The target is the divalent cation tolerance protein CutA from Actinospica.

Target sequence: MDDCVMIIAGFPSEDDAHSAVHAAVADEAAARARLLGKRLTTWRGPDGRTTEEFEWTAAFETVILKRADVAGLIRRFHGNADTAACASVRNGESDYQTWVHSATGT

Starting minibinder: EINFSDDARVPVEVDPDNPFETITDALEDVVEEGRLHLPDLKAAGRPTRLRATLVLRDEDGKEKTVDVELYLLDEQ

Predicted starting complex, target first:
């Protein structure tokens, strides 16, 4: 059974994030996808200055096998896959892992 | 706030009415924190694979751990 993975990515509009969340579940790329809301994202730019952007973030609960599918959906709906982050969970709850694999056809 | 300078240990009090969602919410916090910091580490040439441990405490006071590895999606 592949590790469960949570992926979070930002999108340039609420409509893009909403479309990505809906498509992820409809395409069975994720067991659950959530629109987390508008976030102020801050990081250091190449000139050493602080960069701030507003984006709409979504979380995707899936499995390692489906990471590329989720990355494709993020890009398809104009999300920022370059700064998307993942958490891999190896020893999560067995009921949770079973549900995620069932919902993604894995 | 999560500090990744050492392996971060994140205490999680499991809500007996919503145990599944409590764990999921904690994981979301960890991943969002990673998303905010990993690009800075990459730009500085520092390691971008981090570890965190969720320390789950149930209503009986028993502790369980969930091992979490954080990284950028494109660095698989």
């Amino acid at each position: 059974m592949d590790d469960c993975v949570m992926i979070i990515a930002g999108f340039p509009s609420e409509d893009d994030a909403h479309s990505a969340v809906h498509a992820a579940v409809a395409d069975e790329a994720a067991a659950r996808a959530r629109l987390l809301g508008k976030r102020l994202t801050t990081w250091r730019g190449p000139d050493g200055r602080t960069t701030e952007e507003f984006e709409w973030t979504a979380a995707f609960e899936t499995v390692i096998l489906k990471r590329a599918d989720v990355a494709g959906l993020i890009r398809r709906f104009h999300g920022n896959a370059d700064t998307a982050a993942c958490a891999s969970v190896r020893n999560g709850e067995s009921d949770y892992q079973t549900w995620v694999h069932s919902a993604t056809g894995t | 706030e999560i500090n990744f300078s050492d392996d971060a240990r994140v205490p999680v009090e499991v809500d007996p009415d919503n145990p599944f969602e409590t764990i999921t919410d904690a994981l979301e916090d960890v991943v969002e924190e990673g998303r905010l910091h990993l690009p800075d580490l990459k730009a500085a040439g520092r390691p971008t694979r981090l570890r965190a441990t969720l320390v789950l405490r149930d209503e009986d006071g028993k502790e369980k751990t969930v091992d979490v590895e954080l990284y950028l999606l494109d660095e698989q």

Nothing here was tested at the bench: every structure and every effect on binding is a model's prediction.

Does p.Glu32Asp + p.Asp40Pro + p.Val66Ile impair binding of this binder to the target? Yes, severely, the model predicts, and it cannot place the variant with confidence. In the binder's helix, Glu32 only grazed target Ile8, Arg39 and Thr57, and Asp40 had no stable partner, while strand residue Val66 rested on target Val89. Proline may disrupt the helix, but the replacements cannot be judged separately. The starting sequence remains the working design.

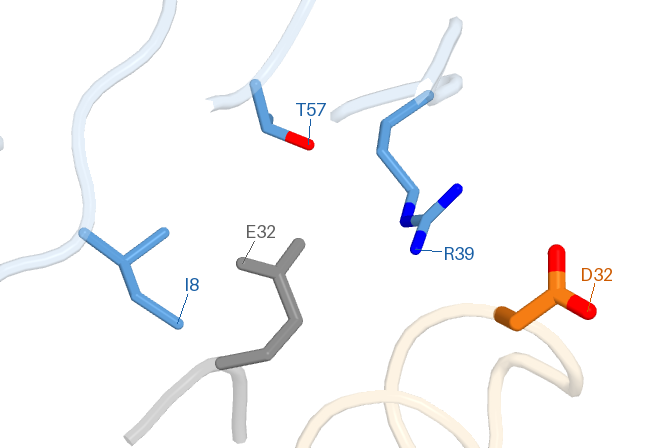
The p.Glu32Asp replacement, overlaid on the earlier design's pose near target Ile8, Arg39 and Thr57, with the old side chain gray, the new one orange and target residues blue. In every panel, a dashed line is a polar contact in that particular model; only those that persist from model to model count as bonds in the text.

Is the p.Glu21Lys + p.Leu73Tyr + p.Gln76Leu variant an improvement over the working design? No, it is a large predicted step backward, again without a reliable pose. Binder Glu21 formed salt bridges with target Arg32 and Arg34, which lysine would repel. In the binder's tail, Leu73 nestled among target Ile7, Arg67, Ala71, Ala84 and Cys86, where tyrosine may fit poorly, and Gln76 leaned on Arg67.

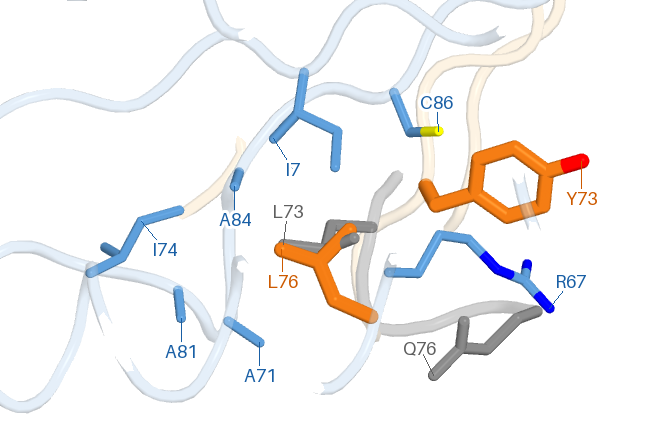
The p.Leu73Tyr and p.Gln76Leu replacements near target Ile7, Arg67, Ala71 and Cys86.

Is p.Thr24Asn + p.Glu28Ile + p.Leu72Asn an upgrade? No, a predicted downgrade. On the binder's helix, Asn24 gains a hydrogen bond to target Glu61, and Ile28 trades a salt bridge with target Arg34 for contact with target Leu36. On the strand, Asn72 gives up leucine's packing against target Thr83 and bonds to the Asp82 backbone. Binder Val31 and Val68 also lose nonpolar contacts, which may outweigh the gains.

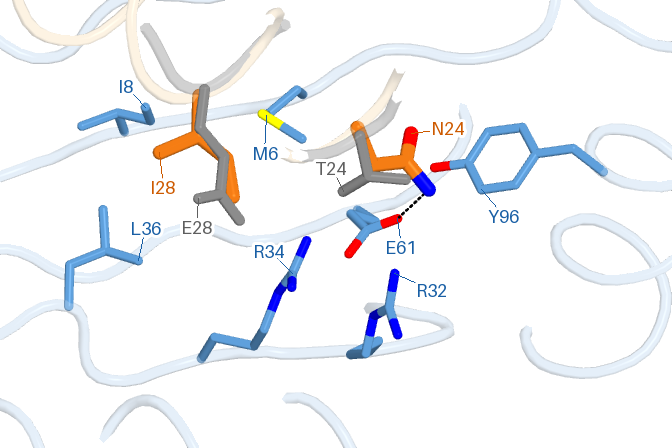
The p.Glu28Ile and p.Thr24Asn replacements near target Met6, Arg34, Leu36 and Glu61.

Does p.Glu28Ile + p.Lys64Arg impair binding? No, it improves predicted binding, and this becomes the working design. Binder Ile28 sits against target Met6, Ile8, Leu36 and Ala59, a greasy patch that plausibly suits it better than glutamate. On the strand, Arg64 forms a salt bridge with target Glu93 that lysine did not hold. Either could drive the gain, and the previous setback now seems more likely to involve the asparagines.

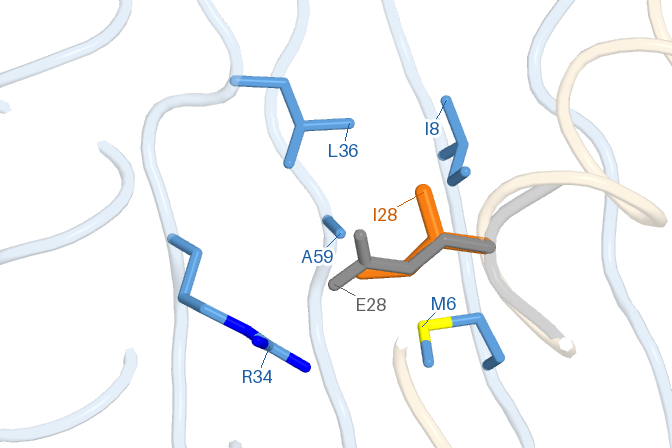
The p.Glu28Ile replacement among target Met6, Ile8, Arg34, Leu36 and Ala59.

Does the p.Arg35Ile + p.Leu36Trp variant improve on the working design? No, predicted binding falls sharply. From the binder's helix, Arg35 made a salt bridge with target Glu55, hydrogen-bonded to Thr83 and lay against Ile8, Ala9 and Ala85. Isoleucine keeps only Ala85. Binder Trp36 finds target Thr41, which leucine did not, but that apparently cannot replace the polar network.

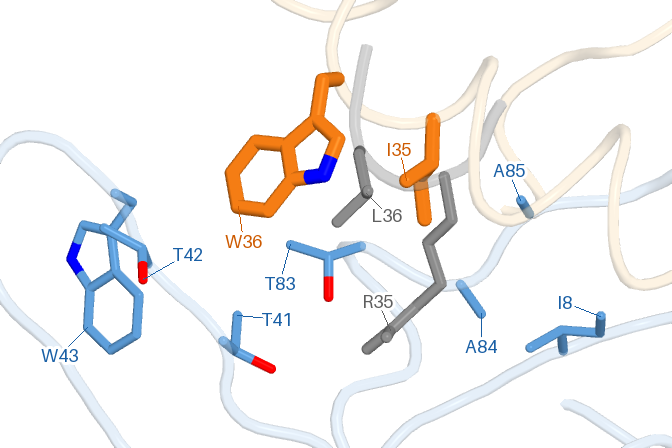
The p.Arg35Ile and p.Leu36Trp replacements near target Ile8, Thr41, Thr83 and Ala85.

Is p.Leu38Arg + p.Pro39Asp + p.Asp40Gly an upgrade? No, a major downgrade in the model. Binder Leu38 brushed target Ala85 and Pro39 rested on Thr83, whereas none of the new residues holds a lasting contact. Binder Arg35 also loses part of its grip. Added charges and a flexible glycine may unsettle this end of the helix.

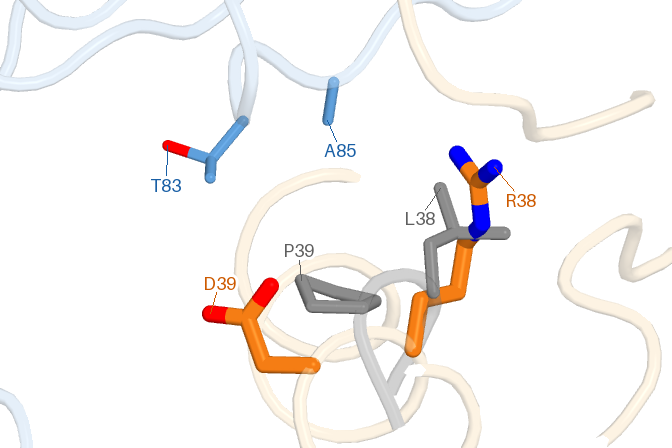
The p.Leu38Arg and p.Pro39Asp replacements near target Thr83 and Ala85.

Does p.Glu21Ser + p.Leu56Lys + p.Leu70Ile impair binding? Yes, predicted binding is impaired. Binder Ser21 loses glutamate's salt bridge to target Arg32. Lys56, on the binder's second strand, picks up target Glu93, but Arg64 lets go of it, so one bridge merely replaces another. Binder Ile70 only skims target Ala87, where leucine sat firmly, perhaps because it branches closer to the backbone.

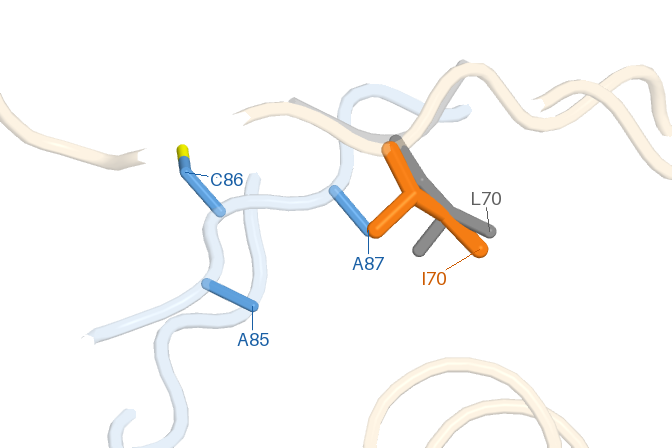
The p.Leu70Ile replacement beside target Ala85, Cys86 and Ala87.

Is the p.Val31Tyr + p.Leu73Ala variant an improvement over the working design? No, it is predicted to be far weaker. Binder Val31 touched target Met6, Ile8, Ala85 and Ala87, and tyrosine retains only Ala85. Binder Ala73 loses both leucine's pocket and its backbone bond to target Ala84. One side chain is probably too large and the other too small.

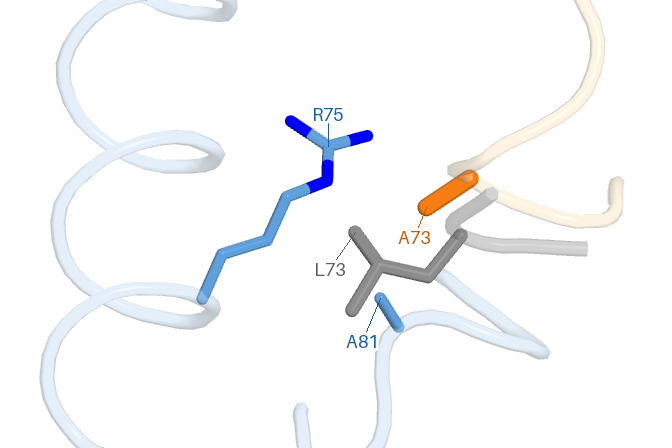
The p.Leu73Ala replacement near target Arg75 and Ala81, with the old binder overlaid on the new pose.

Is p.Val31Leu + p.Pro39Leu + p.Lys42Arg an upgrade? Yes, a predicted upgrade, and it becomes the working design. Binder Leu31 keeps valine's partners and adds target Ile7 and Cys86, suggesting room for a little more hydrocarbon. Further along the helix, Leu39 retains target Thr83 and reaches Trp43, and removing proline may steady the backbone. Arg42 makes a salt bridge and a hydrogen bond with target Asp82, where lysine had no fixed partner. The credit cannot be divided among them.

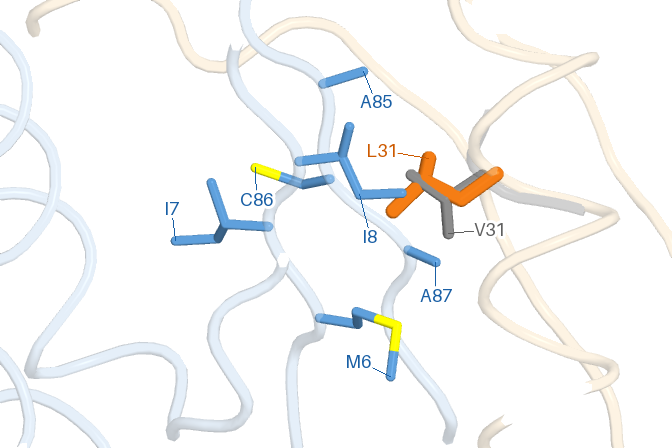
The p.Val31Leu replacement against target Met6, Ile7, Ile8, Ala85, Cys86 and Ala87.

Does p.Leu27Phe + p.Asp67Leu + p.Leu73Phe impair binding? Yes, the model expects weaker binding. Binder Phe27 meets the same target Met6, Ala87 and Val89 as leucine, and Phe73 occupies the same pocket, so the rings win no new partners. On the binder's strand, Leu67 and Thr65 lose hydrogen bonds to target Asn91, and Tyr71 loses one to Ser88. The extra bulk may be nudging that strand out of position.

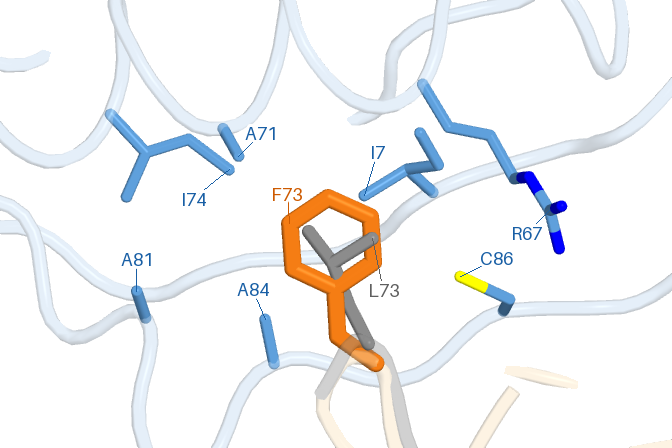
The p.Leu73Phe replacement among target Ile7, Arg67, Ala71, Ala84 and Cys86.

Does the p.Ala43Gln + p.Glu75Trp variant improve on the working design? No, it is predicted to be on par. At the end of the binder's helix, Gln43 keeps alanine's contact with target Arg44 and adds a bond to the Gly45 backbone. In the tail, Trp75 newly reaches target Arg67 and Ala68. However, binder Asp40 releases target Arg44 and Leu73 releases Arg67, so the gains may simply cancel out. Neither replacement is kept.

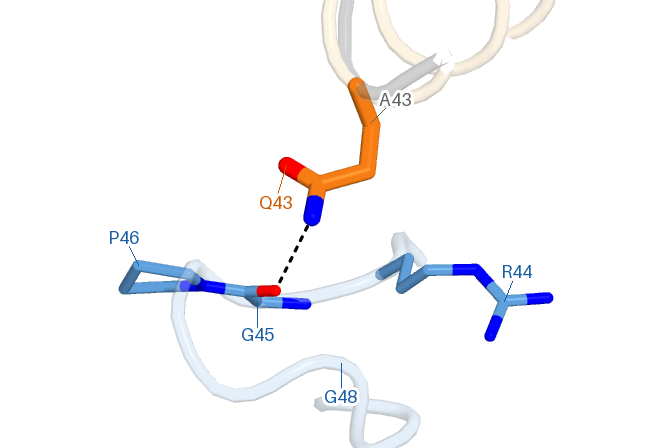
The p.Ala43Gln replacement beside target Arg44, Gly45 and Pro46.

Is p.Thr24Asn + p.Thr65Asp + p.Glu69Ser an upgrade? No, more of a predicted sidegrade, and it is set aside. Binder Asn24 exchanges threonine's hydrogen bond to target Arg34 for one to Glu61. Binder Asp65 and Ser69 preserve the bonds to target Asn91 and Ser88, probably because these use the binder's backbone. With Asn24 tolerated here, p.Leu72Asn becomes the likelier cause of the earlier setback, although the background differs.

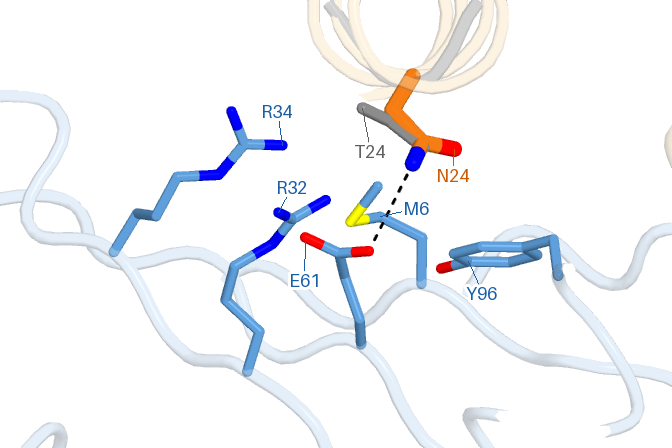
The p.Thr24Asn replacement near target Met6, Arg34, Glu61 and Tyr96.

Does p.Ile23Tyr + p.Asp25Glu + p.Asp67Ser impair binding? No; predicted binding is left intact, and the working design stays. On the binder's helix, Tyr23 settles against target Glu93 and Tyr96, where isoleucine only grazed Glu93, while Glu25 drops aspartate's salt bridge to target Arg34. Binder Ser67 keeps its backbone pairing with target Arg90 but loses Asn91. That bond looks dispensable, or else the new packing compensates.

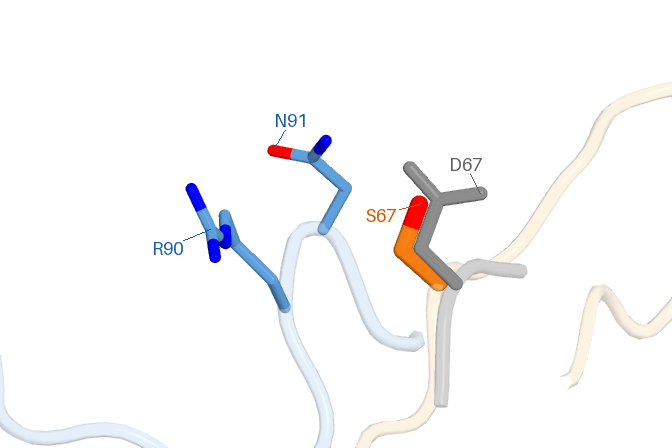
The p.Asp67Ser replacement beside target Arg90 and Asn91.

Is the p.Arg42Leu + p.Val68Trp + p.Leu70Tyr variant an improvement over the working design? No, it is a long step backward in the prediction. Binder Leu42 cannot reproduce arginine's bonds to target Asp82. On the strand, Trp68 and Tyr70 still touch target Ala87, and Trp68 adds Val89, but binder Leu27 loses both of those partners. The large rings may crowd the helix away from the target.

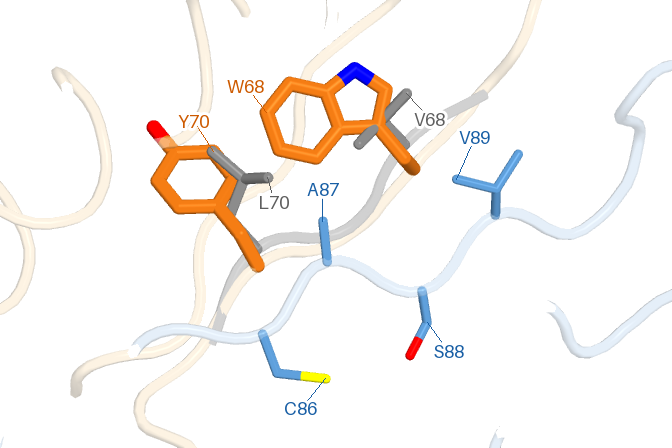
The p.Val68Trp and p.Leu70Tyr replacements along target Cys86, Ala87, Ser88 and Val89.

Is p.Asp25Glu + p.Leu27Asp + p.Glu75Gln an upgrade? No, a steep predicted downgrade. Binder Asp27 abandons leucine's contacts with target Met6, Ala87 and Val89. Binder Glu25 shifts from target Arg34 to Leu36, and tail position 75 is unengaged before and after. Since Glu25 was tolerated earlier, the charge facing a nonpolar patch at position 27 is the main suspect.

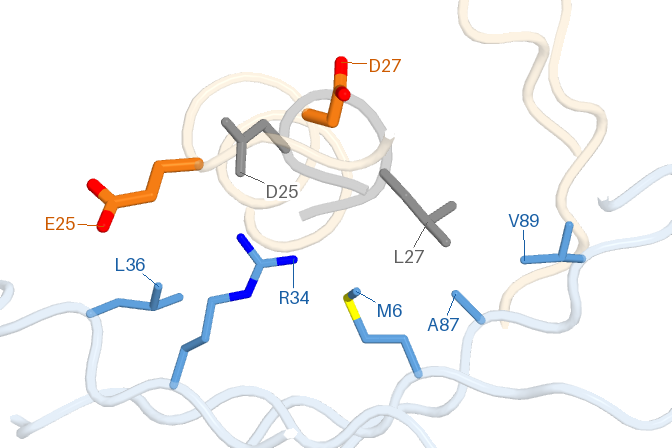
The p.Leu27Asp and p.Asp25Glu replacements near target Met6, Arg34, Leu36, Ala87 and Val89.

Does p.Leu27Ile + p.Glu69Met impair binding? No; it is expected to hold about level, and neither replacement is carried forward. Binder Ile27 keeps only target Met6, and Met69 preserves the backbone pairing with target Ser88. Hydrogen bonds to target Asn91 also disappear, so the contacts do not explain the tie well. At position 27, staying aliphatic may matter more than exact shape.

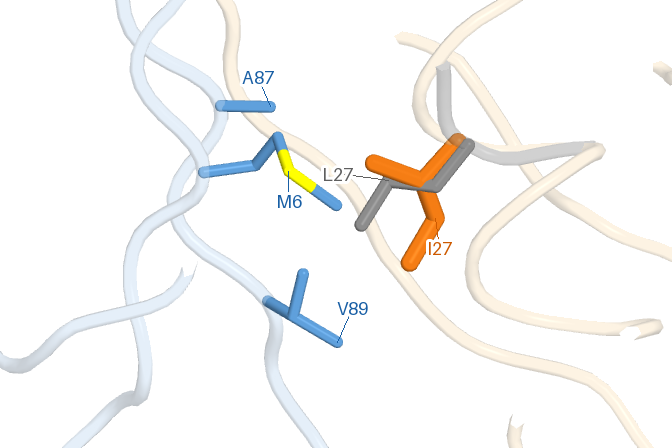
The p.Leu27Ile replacement near target Met6, Ala87 and Val89.

Does the p.Leu36Thr + p.Leu72Met variant improve on the working design? No, the two are on par in the model, so nothing changes. Binder helix position 36 only skims the target with either side chain. On the strand, Met72 reaches target Thr83, where leucine now merely brushed Ala84 and Ala85, but small losses elsewhere may offset this.

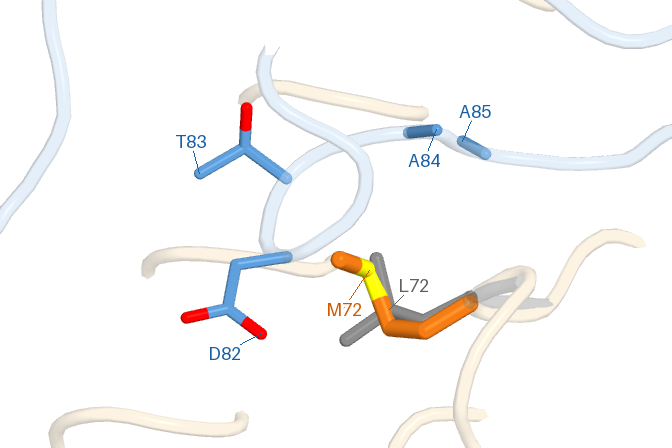
The p.Leu72Met replacement near target Asp82, Thr83, Ala84 and Ala85.

The best design overall carries p.Glu28Ile + p.Val31Leu + p.Pro39Leu + p.Lys42Arg + p.Lys64Arg. It is predicted to bind far better than the start, with a confidently modelled interface.

Final sequence: EINFSDDARVPVEVDPDNPFETITDALIDVLEEGRLHLLDLRAAGRPTRLRATLVLRDEDGKERTVDVELYLLDEQ

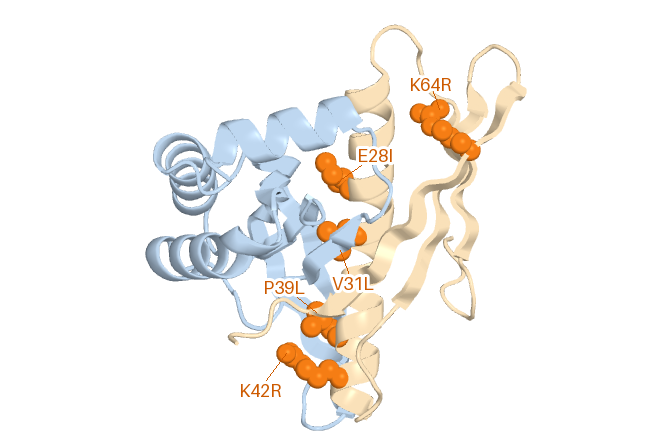
The final complex, with the target pale blue, the binder pale orange and side chains that differ from the start shown as orange spheres.

What does this target want from a binder? Replacements always came in groups, so each preference is an inference. The predictions favor a helix with medium-sized aliphatic side chains at binder positions 27, 28 and 31, covering the target surface around Met6, Ile8, Leu36 and Ala87, plus Leu39 against target Trp43 and Thr83. Around that core, they favor arginines at binder positions 35, 42 and 64, paired with target Glu55, Asp82 and Glu93.

They also favor a binder strand that pairs with the target backbone along Cys86, Ser88 and Arg90, with Val68 and Leu70 over target Ala87, Tyr71 bonding to target Arg67 and Ser88, and Leu73 filling the pocket by target Ile7 and Ala71. Binder positions 24, 43, 65, 69 and 75 appear more forgiving. The modelled results argue against aromatic rings at binder positions 27, 31, 68, 70 and 73, a charge at 27, shrinking Leu73, removing Glu21, Arg35 or Arg42, and putting proline or glycine at position 40 in the helix.